Student: The target is a Topo IA-type catalytic domain-containing protein from Burkholderia ubonensis, possibly just one domain of it.

Target sequence: MCNSEPRLAHTLFSIQREAAVRFRYDPAATLADLHVLYERGLVSYPRTECGYLPDDQFKAAGKLVKALRGVVRVEGAQSFTVNHKFKGPAWNDARVYEHHGISPTPAGTLALVGLSDAQVNLYLLVCEAFLKLFEAPPS

Starting minibinder: DDDDAEYVSLVTVTKDGDKATLTAHLYRRDGDKLIPVATREATFPYDGNDEMIIKRAALARALAILEYN

The predicted pose of the binder on its target:
């Protein structure tokens, strides 16, 4: 499809679509599960139409990227180089409207307690899209 | 500027009927020794899907490191 489109974090619509394609999840159930993840502090607010992220969150992202890149698999990537210092086009204060894209937030292992399989898979989708923001294009 | 493994996590799984328990052990590296720092447990429904155990263990390892950094 269009390779010129910028890589962005998930919007509600994009993660509902991806979850339906990959897992056959119902969109209403996906929203409910994302809300649980949000209440647990695992993801940012999920009712967003915007995939862009505030610039100041890029400065803080390195710790989160380093922890996730070693254990989170990105579908379709056989060899995938994440560079936590690569600031791609998603990081753009001017394009953030109301709410920014859905991103993982720092949390401890207690946030995972009691999550359903669907909630785990949705958290992984959020993490996957976030890590893709740090893949530098081929030179 | 790469993170050295100052902290190491090991995750074990115990299956018991329709439940599984992840136990995350966190250690701090001190020379060539590992010093225990914390142990965390989480129990979840288990329906025989070992793919989900792998996903949950990976997340537990990542978040354990985040929690102690």
């Amino acid at each position: 499809m269009c390779n010129s489109e910028p890589r962005l974090a998930h919007t509600l619509f994009s993660i509902q679509r991806e979850a339906a394609v990959r897992f056959r999840y119902d969109p209403a159930a996906t929203l409910a599960d994302l809300h649980v993840l949000y209440e647990r502090g695992l993801v940012s607010y999920p009712r967003t139409e915007c995939g862009y992220l505030p610039d100041d969150q890029f400065k803080a992202a390195g710790k989160l990227v380093k922890a996730l890149r070693g254990v989170v698999r990105v579908e379709g990537a056989q060899s995938f180089t994440v560079n936590h210092k690569f600031k791609g086009p998603a990081w753009n204060d001017a394009r953030v409207y109301e709410h920014h894209g859905i991103s993982p937030t720092p949390a401890g292992t207690l946030a995972l307690v009691g999550l359903s399989d669907a909630q785990v898979n949705l958290y992984l989708l959020v993490c996957e899209a976030f890590l893709k923001l740090f893949e530098a294009p081929p030179s | 500027d790469d993170d050295d493994a100052e902290y190491v996590s090991l995750v074990t799984v115990t299956k018991d009927g329709d439940k599984a328990t992840l136990t995350a052990h966190l250690y701090r590296r001190d020379g060539d020794k590992l010093i225990p720092v914390a142990t965390r447990e989480a129990t979840f429904p288990y329906d025989g899907n070992d793919e989900m155990i792998i996903k949950r263990a990976a997340l537990a390892r990542a978040l354990a490191i985040l929690e102690y950094n």

Where is the site?

Tutor: The binder's helix lies across target helices and loops around Lys63 to Val71 and Gly108 to Leu124, a partly hydrophobic surface with Asp117 at one edge. All structures and changes in binding here are computed, not measured.

Student: What does L10R+A42I do?

Tutor: It is predicted to be advantageous and becomes the best design so far. On a binder strand, Ala42 only grazes the target's Val113, whereas the larger Ile42 packs against Thr109, Leu112 and Val113. The binder's Arg40 also gains contact with Thr109. Position 10 has no lasting target contact either way, so added hydrophobic packing is the likelier cause, though neither swap is tested alone.

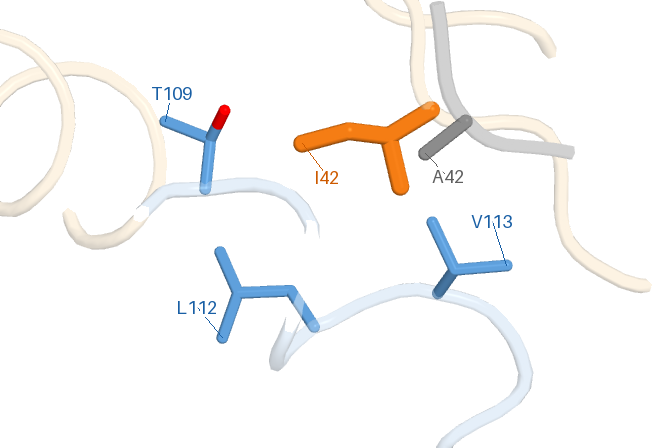
A42I beside target Thr109, Leu112 and Val113, with the old side chain gray, the new one orange and target residues blue. In every panel, a dashed line is a polar contact in that particular model; some don't hold up in repeat predictions, and the text doesn't count them.

Student: What about L59I+L63N, in the binder's helix?

Tutor: That is predicted to be tolerated, with little change, and is not carried forward. Ile59 keeps leucine's contacts with the target's Tyr123 and Leu124 and adds Leu112 and Val120. Asn63 gives up Thr109 and Leu112 but stays against Gly108 and hydrogen-bonds to Tyr123. Gains and losses may cancel.

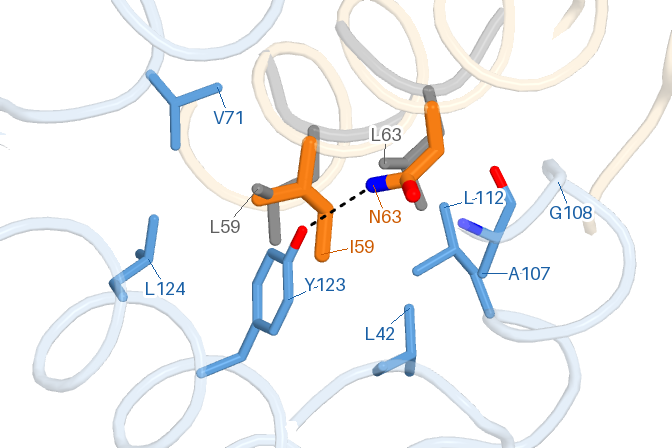
L59I and L63N with target Gly108, Leu112, Tyr123 and Leu124.

Student: And R56M+L63R+L66A?

Tutor: This mutant is a far poorer predicted binder. It has no reliable modelled placement, so only the old contacts can guide us. The binder's Arg56 forms a salt bridge with the target's Asp117, hydrogen-bonds to the Leu115 backbone and lies against Val120. Methionine can supply neither polar link. Arg63 also brings bulk and charge toward the target's Leu112, while Ala66 shortens a side chain covering target Lys63, Leu64, Ala67 and Pro106.

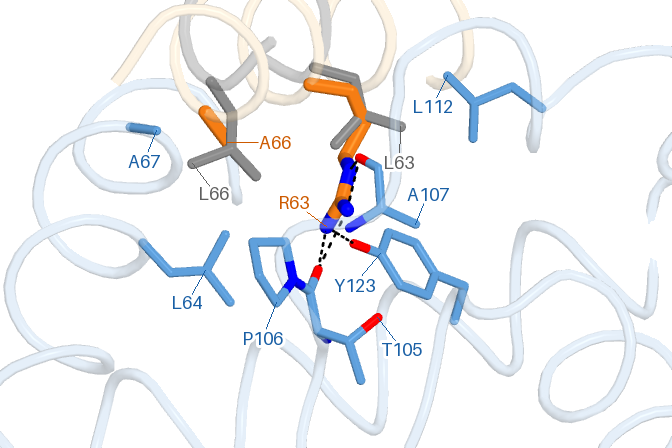
L63R and L66A near target Leu64, Ala67, Pro106 and Leu112.

Student: How does K55N+R56K+A64S fare?

Tutor: It is computed to be unfavorable. Lys56 keeps the salt bridge to the target's Asp117 but loses the Leu115 backbone bond, suggesting that charge is only part of arginine's contribution. The shorter Asn55 still touches Leu124 but loses lysine's hydrogen bond to Asn121. Ser64, like alanine, only brushes Thr109.

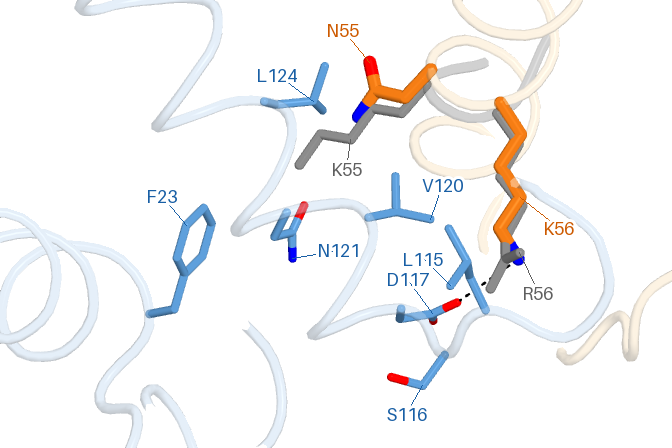
K55N and R56K with target Leu115, Asp117, Val120, Asn121 and Leu124.

Student: What happens with P45N+D47N?

Tutor: The result is a better predicted binder, now the best design so far. Asp47, in a binder loop, puts a negative charge near the target's Asp117. Neutral Asn47 hydrogen-bonds to it instead, plausibly turning repulsion into attraction. Strand position 45 makes no consistent target contact before or after. Elsewhere, the binder's Leu59 gains Val71 and its Ala62 gains Leu68.

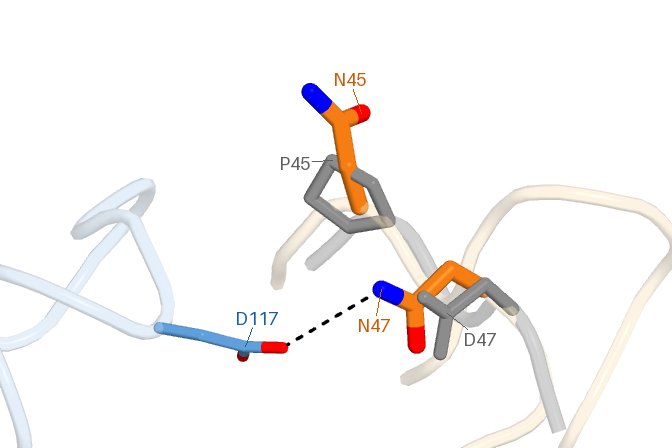
P45N and D47N with target Asp117.

Student: What about R56Q+L66F?

Tutor: It is predicted to be severely damaging. Uncharged Gln56 stays against the target's Val120 but loses both the Asp117 salt bridge and the Leu115 bond. Phe66 touches the same residues as leucine does, so the contacts point toward position 56, although the ring could also fit poorly.

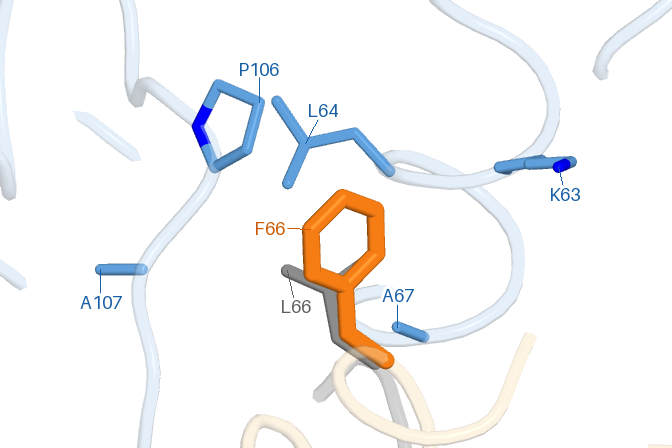
L66F against target Lys63, Leu64, Ala67 and Pro106.

Student: And I42H+M52K+R56S?

Tutor: That is computed to be highly unfavorable, and its position on the target is uncertain. Serine is too short to replace the binder's Arg56. Histidine makes Ile42's hydrophobic contact more polar, and lysine replaces the helix's Met52, which lies over target Asp117, Val120 and Asn121. Any positive charge Lys52 offers Asp117 evidently fails to rescue the combination.

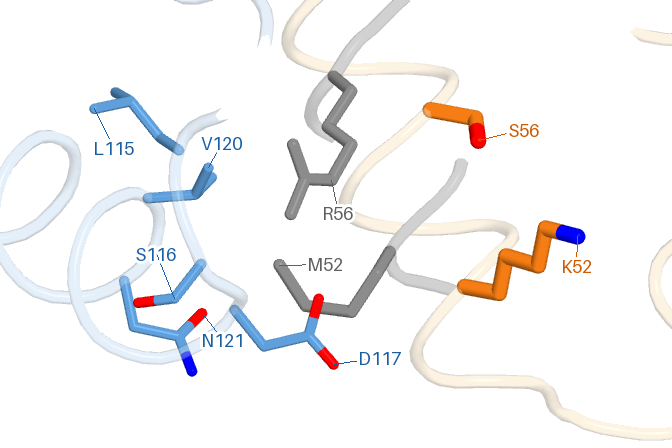
M52K and R56S near target Leu115, Asp117, Val120 and Asn121.

Student: How about R56P+A62G+E67V?

Tutor: This is a much poorer predicted binder, with no trustworthy docked arrangement. Proline and glycine both tend to destabilize helices, and these replace Arg56 and the Ala62 that touches target Leu68. Valine also cannot reproduce the hydrogen bonds from the binder's Glu67 to the backbone and side chain of the target's Thr109.

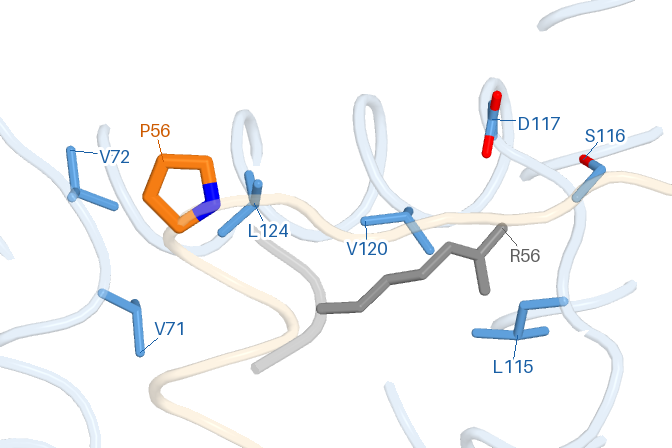
R56P, laid onto the earlier design's pose, near target Leu115, Asp117 and Val120.

Student: What does K55Y+A58G+L66A give?

Tutor: It is predicted to be very damaging, and the model cannot settle on a binding position. Tyrosine replaces the flexible lysine that reaches the target's Asn121, Gly58 removes the methyl group resting on Val71, and Ala66 trims the contact with target Leu64 and Ala67. Arg56 remains, so it is apparently not enough alone.

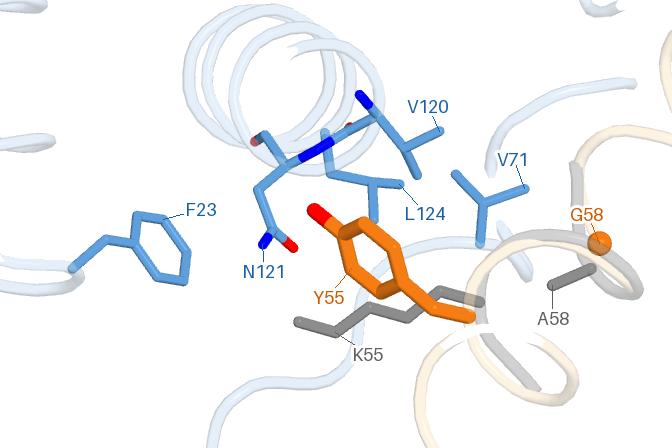
K55Y and A58G, laid onto the earlier design's pose, near target Val71, Asn121 and Leu124.

Student: And N49D+L63A+A64V?

Tutor: It is computed to be favorable and becomes the best design so far. Val64 packs against the target's Thr109, which alanine hardly reaches. Ala63 retains leucine's contacts with Gly108, Thr109 and Leu112, so bulk seems unnecessary there.

The contacts only partly explain the gain. In the binder's loop, Asn49 just skims the target's Asp117, and Asp49 puts a like charge near it. Asn47 loses its bond to Asp117, Ile42 loses Val113, and the binder's Thr43 loses a backbone bond to Gly114. A better fit around Thr109 may outweigh these costs.

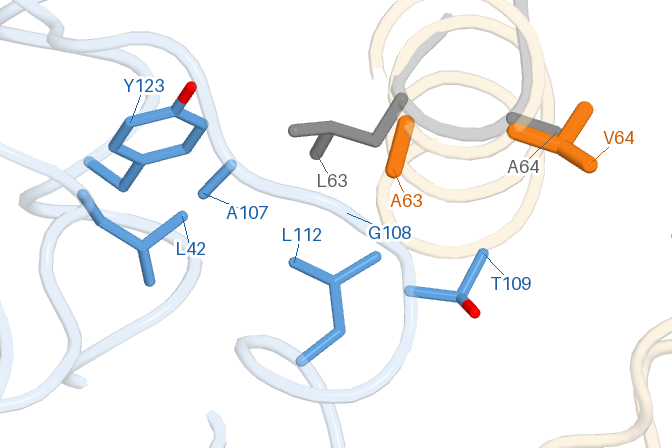
L63A and A64V with target Gly108, Thr109, Leu112 and Tyr123.

Student: What about D2S+A58P+A63S?

Tutor: The mutant is a far poorer predicted binder, without a dependable model of the complex. Asp2, in the binder's opening loop, scarcely meets the target's Lys66. Proline is the stronger suspect, since it could distort the helix where Ala58 meets Val71, though Ser63 also adds a hydroxyl near Leu112.

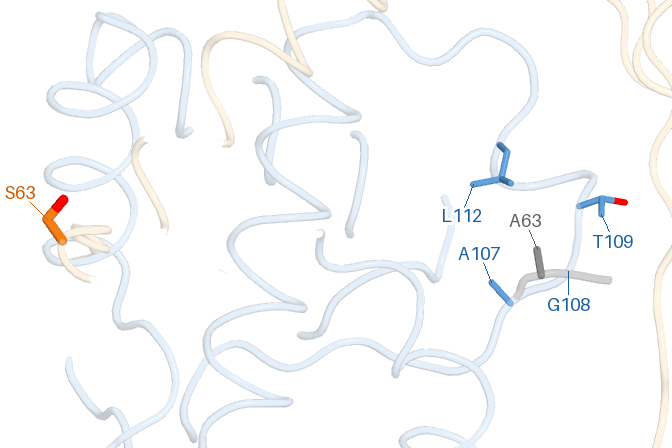
A63S, laid onto the earlier design's pose, beside target Gly108, Thr109 and Leu112.

Student: How does L59M+A62S+A63L do?

Tutor: It is computed to be strongly unfavorable, and its placement is unresolved. The binder's Leu59 spans target Val71, Leu112, Tyr123 and Leu124, where flexible methionine might fit less snugly. Ser62 adds polarity near Leu68 and Val71. Leucine occupies position 63 in earlier best designs, so any trouble from it would depend on the other swaps around it.

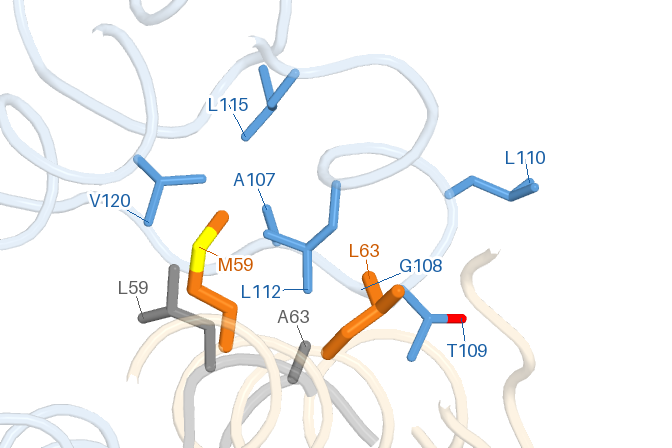
L59M and A63L, laid onto the earlier design's pose, near target Thr109, Leu112 and Val120.

Student: And D2W+A63N+L66Q?

Tutor: That is predicted to be heavily damaging. Polar Gln66 keeps the target's Ala67 but loses Leu64. Asn63 retains alanine's contacts and adds a hydrogen bond to the Ala107 backbone, while Trp2 finds no stable partner. Since Asn63 appears in a tolerated mutant, lost hydrophobic cover at 66 is the likelier problem.

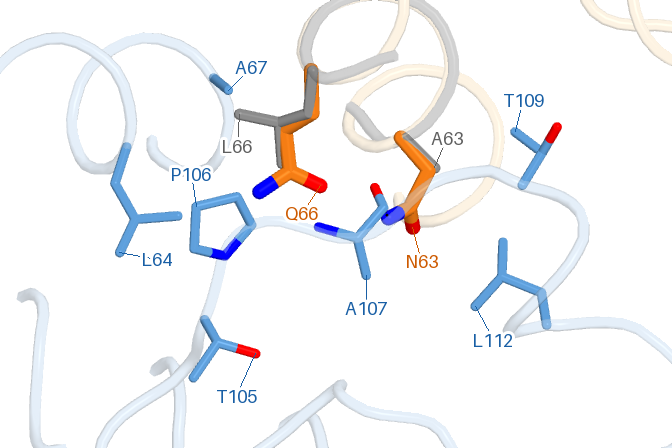
A63N and L66Q with target Leu64, Ala67, Ala107, Thr109 and Leu112.

Student: What happens with M52F+A58S?

Tutor: It is a much poorer predicted binder. Phe52 still touches the target's Asp117 but trades Val120 for Asn121, and Ser58 only grazes Gly70 and Val71, where alanine packs against Val71. Losing these two nonpolar contacts may be the cost, even though the binder's Asp49 no longer sits close to Asp117.

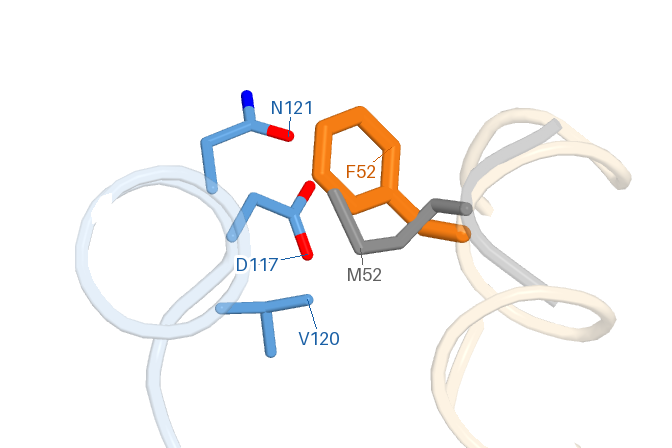
M52F beside target Asp117, Val120 and Asn121.

Student: What about R56L+L66M+E67H?

Tutor: It is computed to be very unfavorable. Leu56 keeps only the target's Val120, and His67 merely brushes Leu110, giving up Gly108 and the Thr109 hydrogen bonds. Met66 adds target Lys63 and Pro106, while the binder's Ala58 shifts from Val71 to Val74. The extra packing apparently cannot replace the polar links.

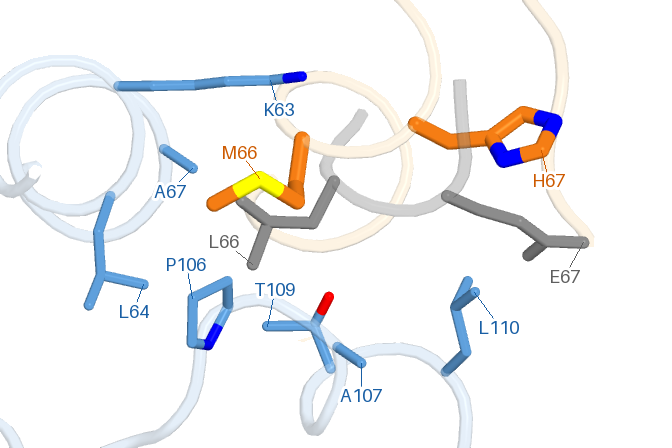
L66M and E67H near target Lys63, Leu64, Ala67, Pro106, Thr109 and Leu110.

Student: And R56N+E67T?

Tutor: This too is predicted to be severely damaging. Both side chains are polar but probably too short: Asn56 loses the target's Asp117 and Leu115 and hardly reaches Val120, while Thr67 makes no lasting contact. The binder's Leu59 and Ala63 also lose packing, and a new salt bridge from its Asp3 to target Lys66 does not compensate.

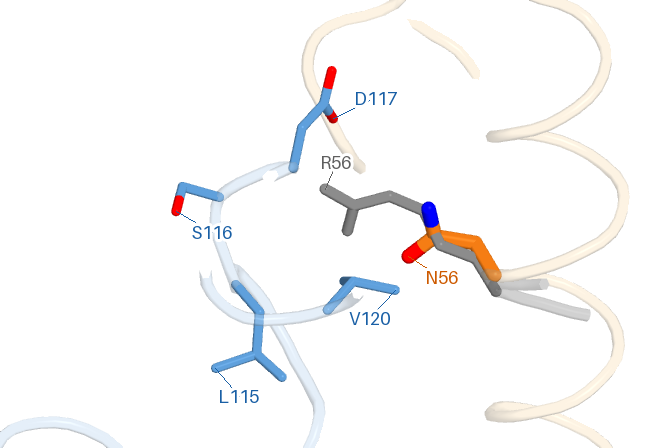
R56N near target Leu115, Asp117 and Val120.

Student: Which design is best overall?

Tutor: The one carrying L10R+A42I+P45N+D47N+N49D+L63A+A64V. It is a far better predicted binder than the start, and its interface is modelled with confidence.

Final sequence: DDDDAEYVSRVTVTKDGDKATLTAHLYRRDGDKLIPVATREITFNYNGDDEMIIKRAALARAAVILEYN

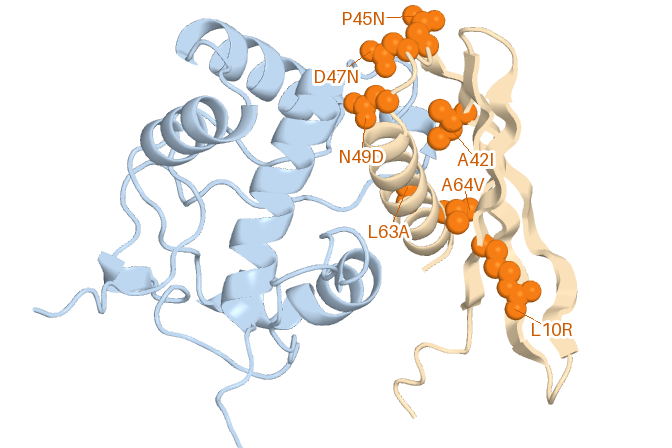
The whole final complex, with the target pale blue, the binder pale orange and side chains that differ from the start as orange spheres.

Student: So what does this target want from a binder?

Tutor: The predictions favor a helix with hydrophobic packing secured by long polar side chains, though swaps always come in groups, so individual roles are inferred. Binder Arg56 links to target Asp117 and Leu115, and every mutant replacing it is a poorer predicted binder, least so the one with lysine. Binder Lys55 reaches Asn121, and Glu67 reaches Thr109.

For packing, they favor binder Met52 on target Val120, Ala58 on Val71, leucine or perhaps isoleucine at 59 on Tyr123 and Leu124, and Leu66 on target Leu64 and Ala67. Around target Thr109 and Leu112, they favor binder Ile42, Val64 and a small Ala63. Neutral Asn47 is favored near Asp117, although the binder's Asp49 shows that a nearby negative charge can be accommodated.

They argue against proline or glycine within the helix, shortening the binder's side chains at 55, 56 or 67, and polar replacements at 58 or 66.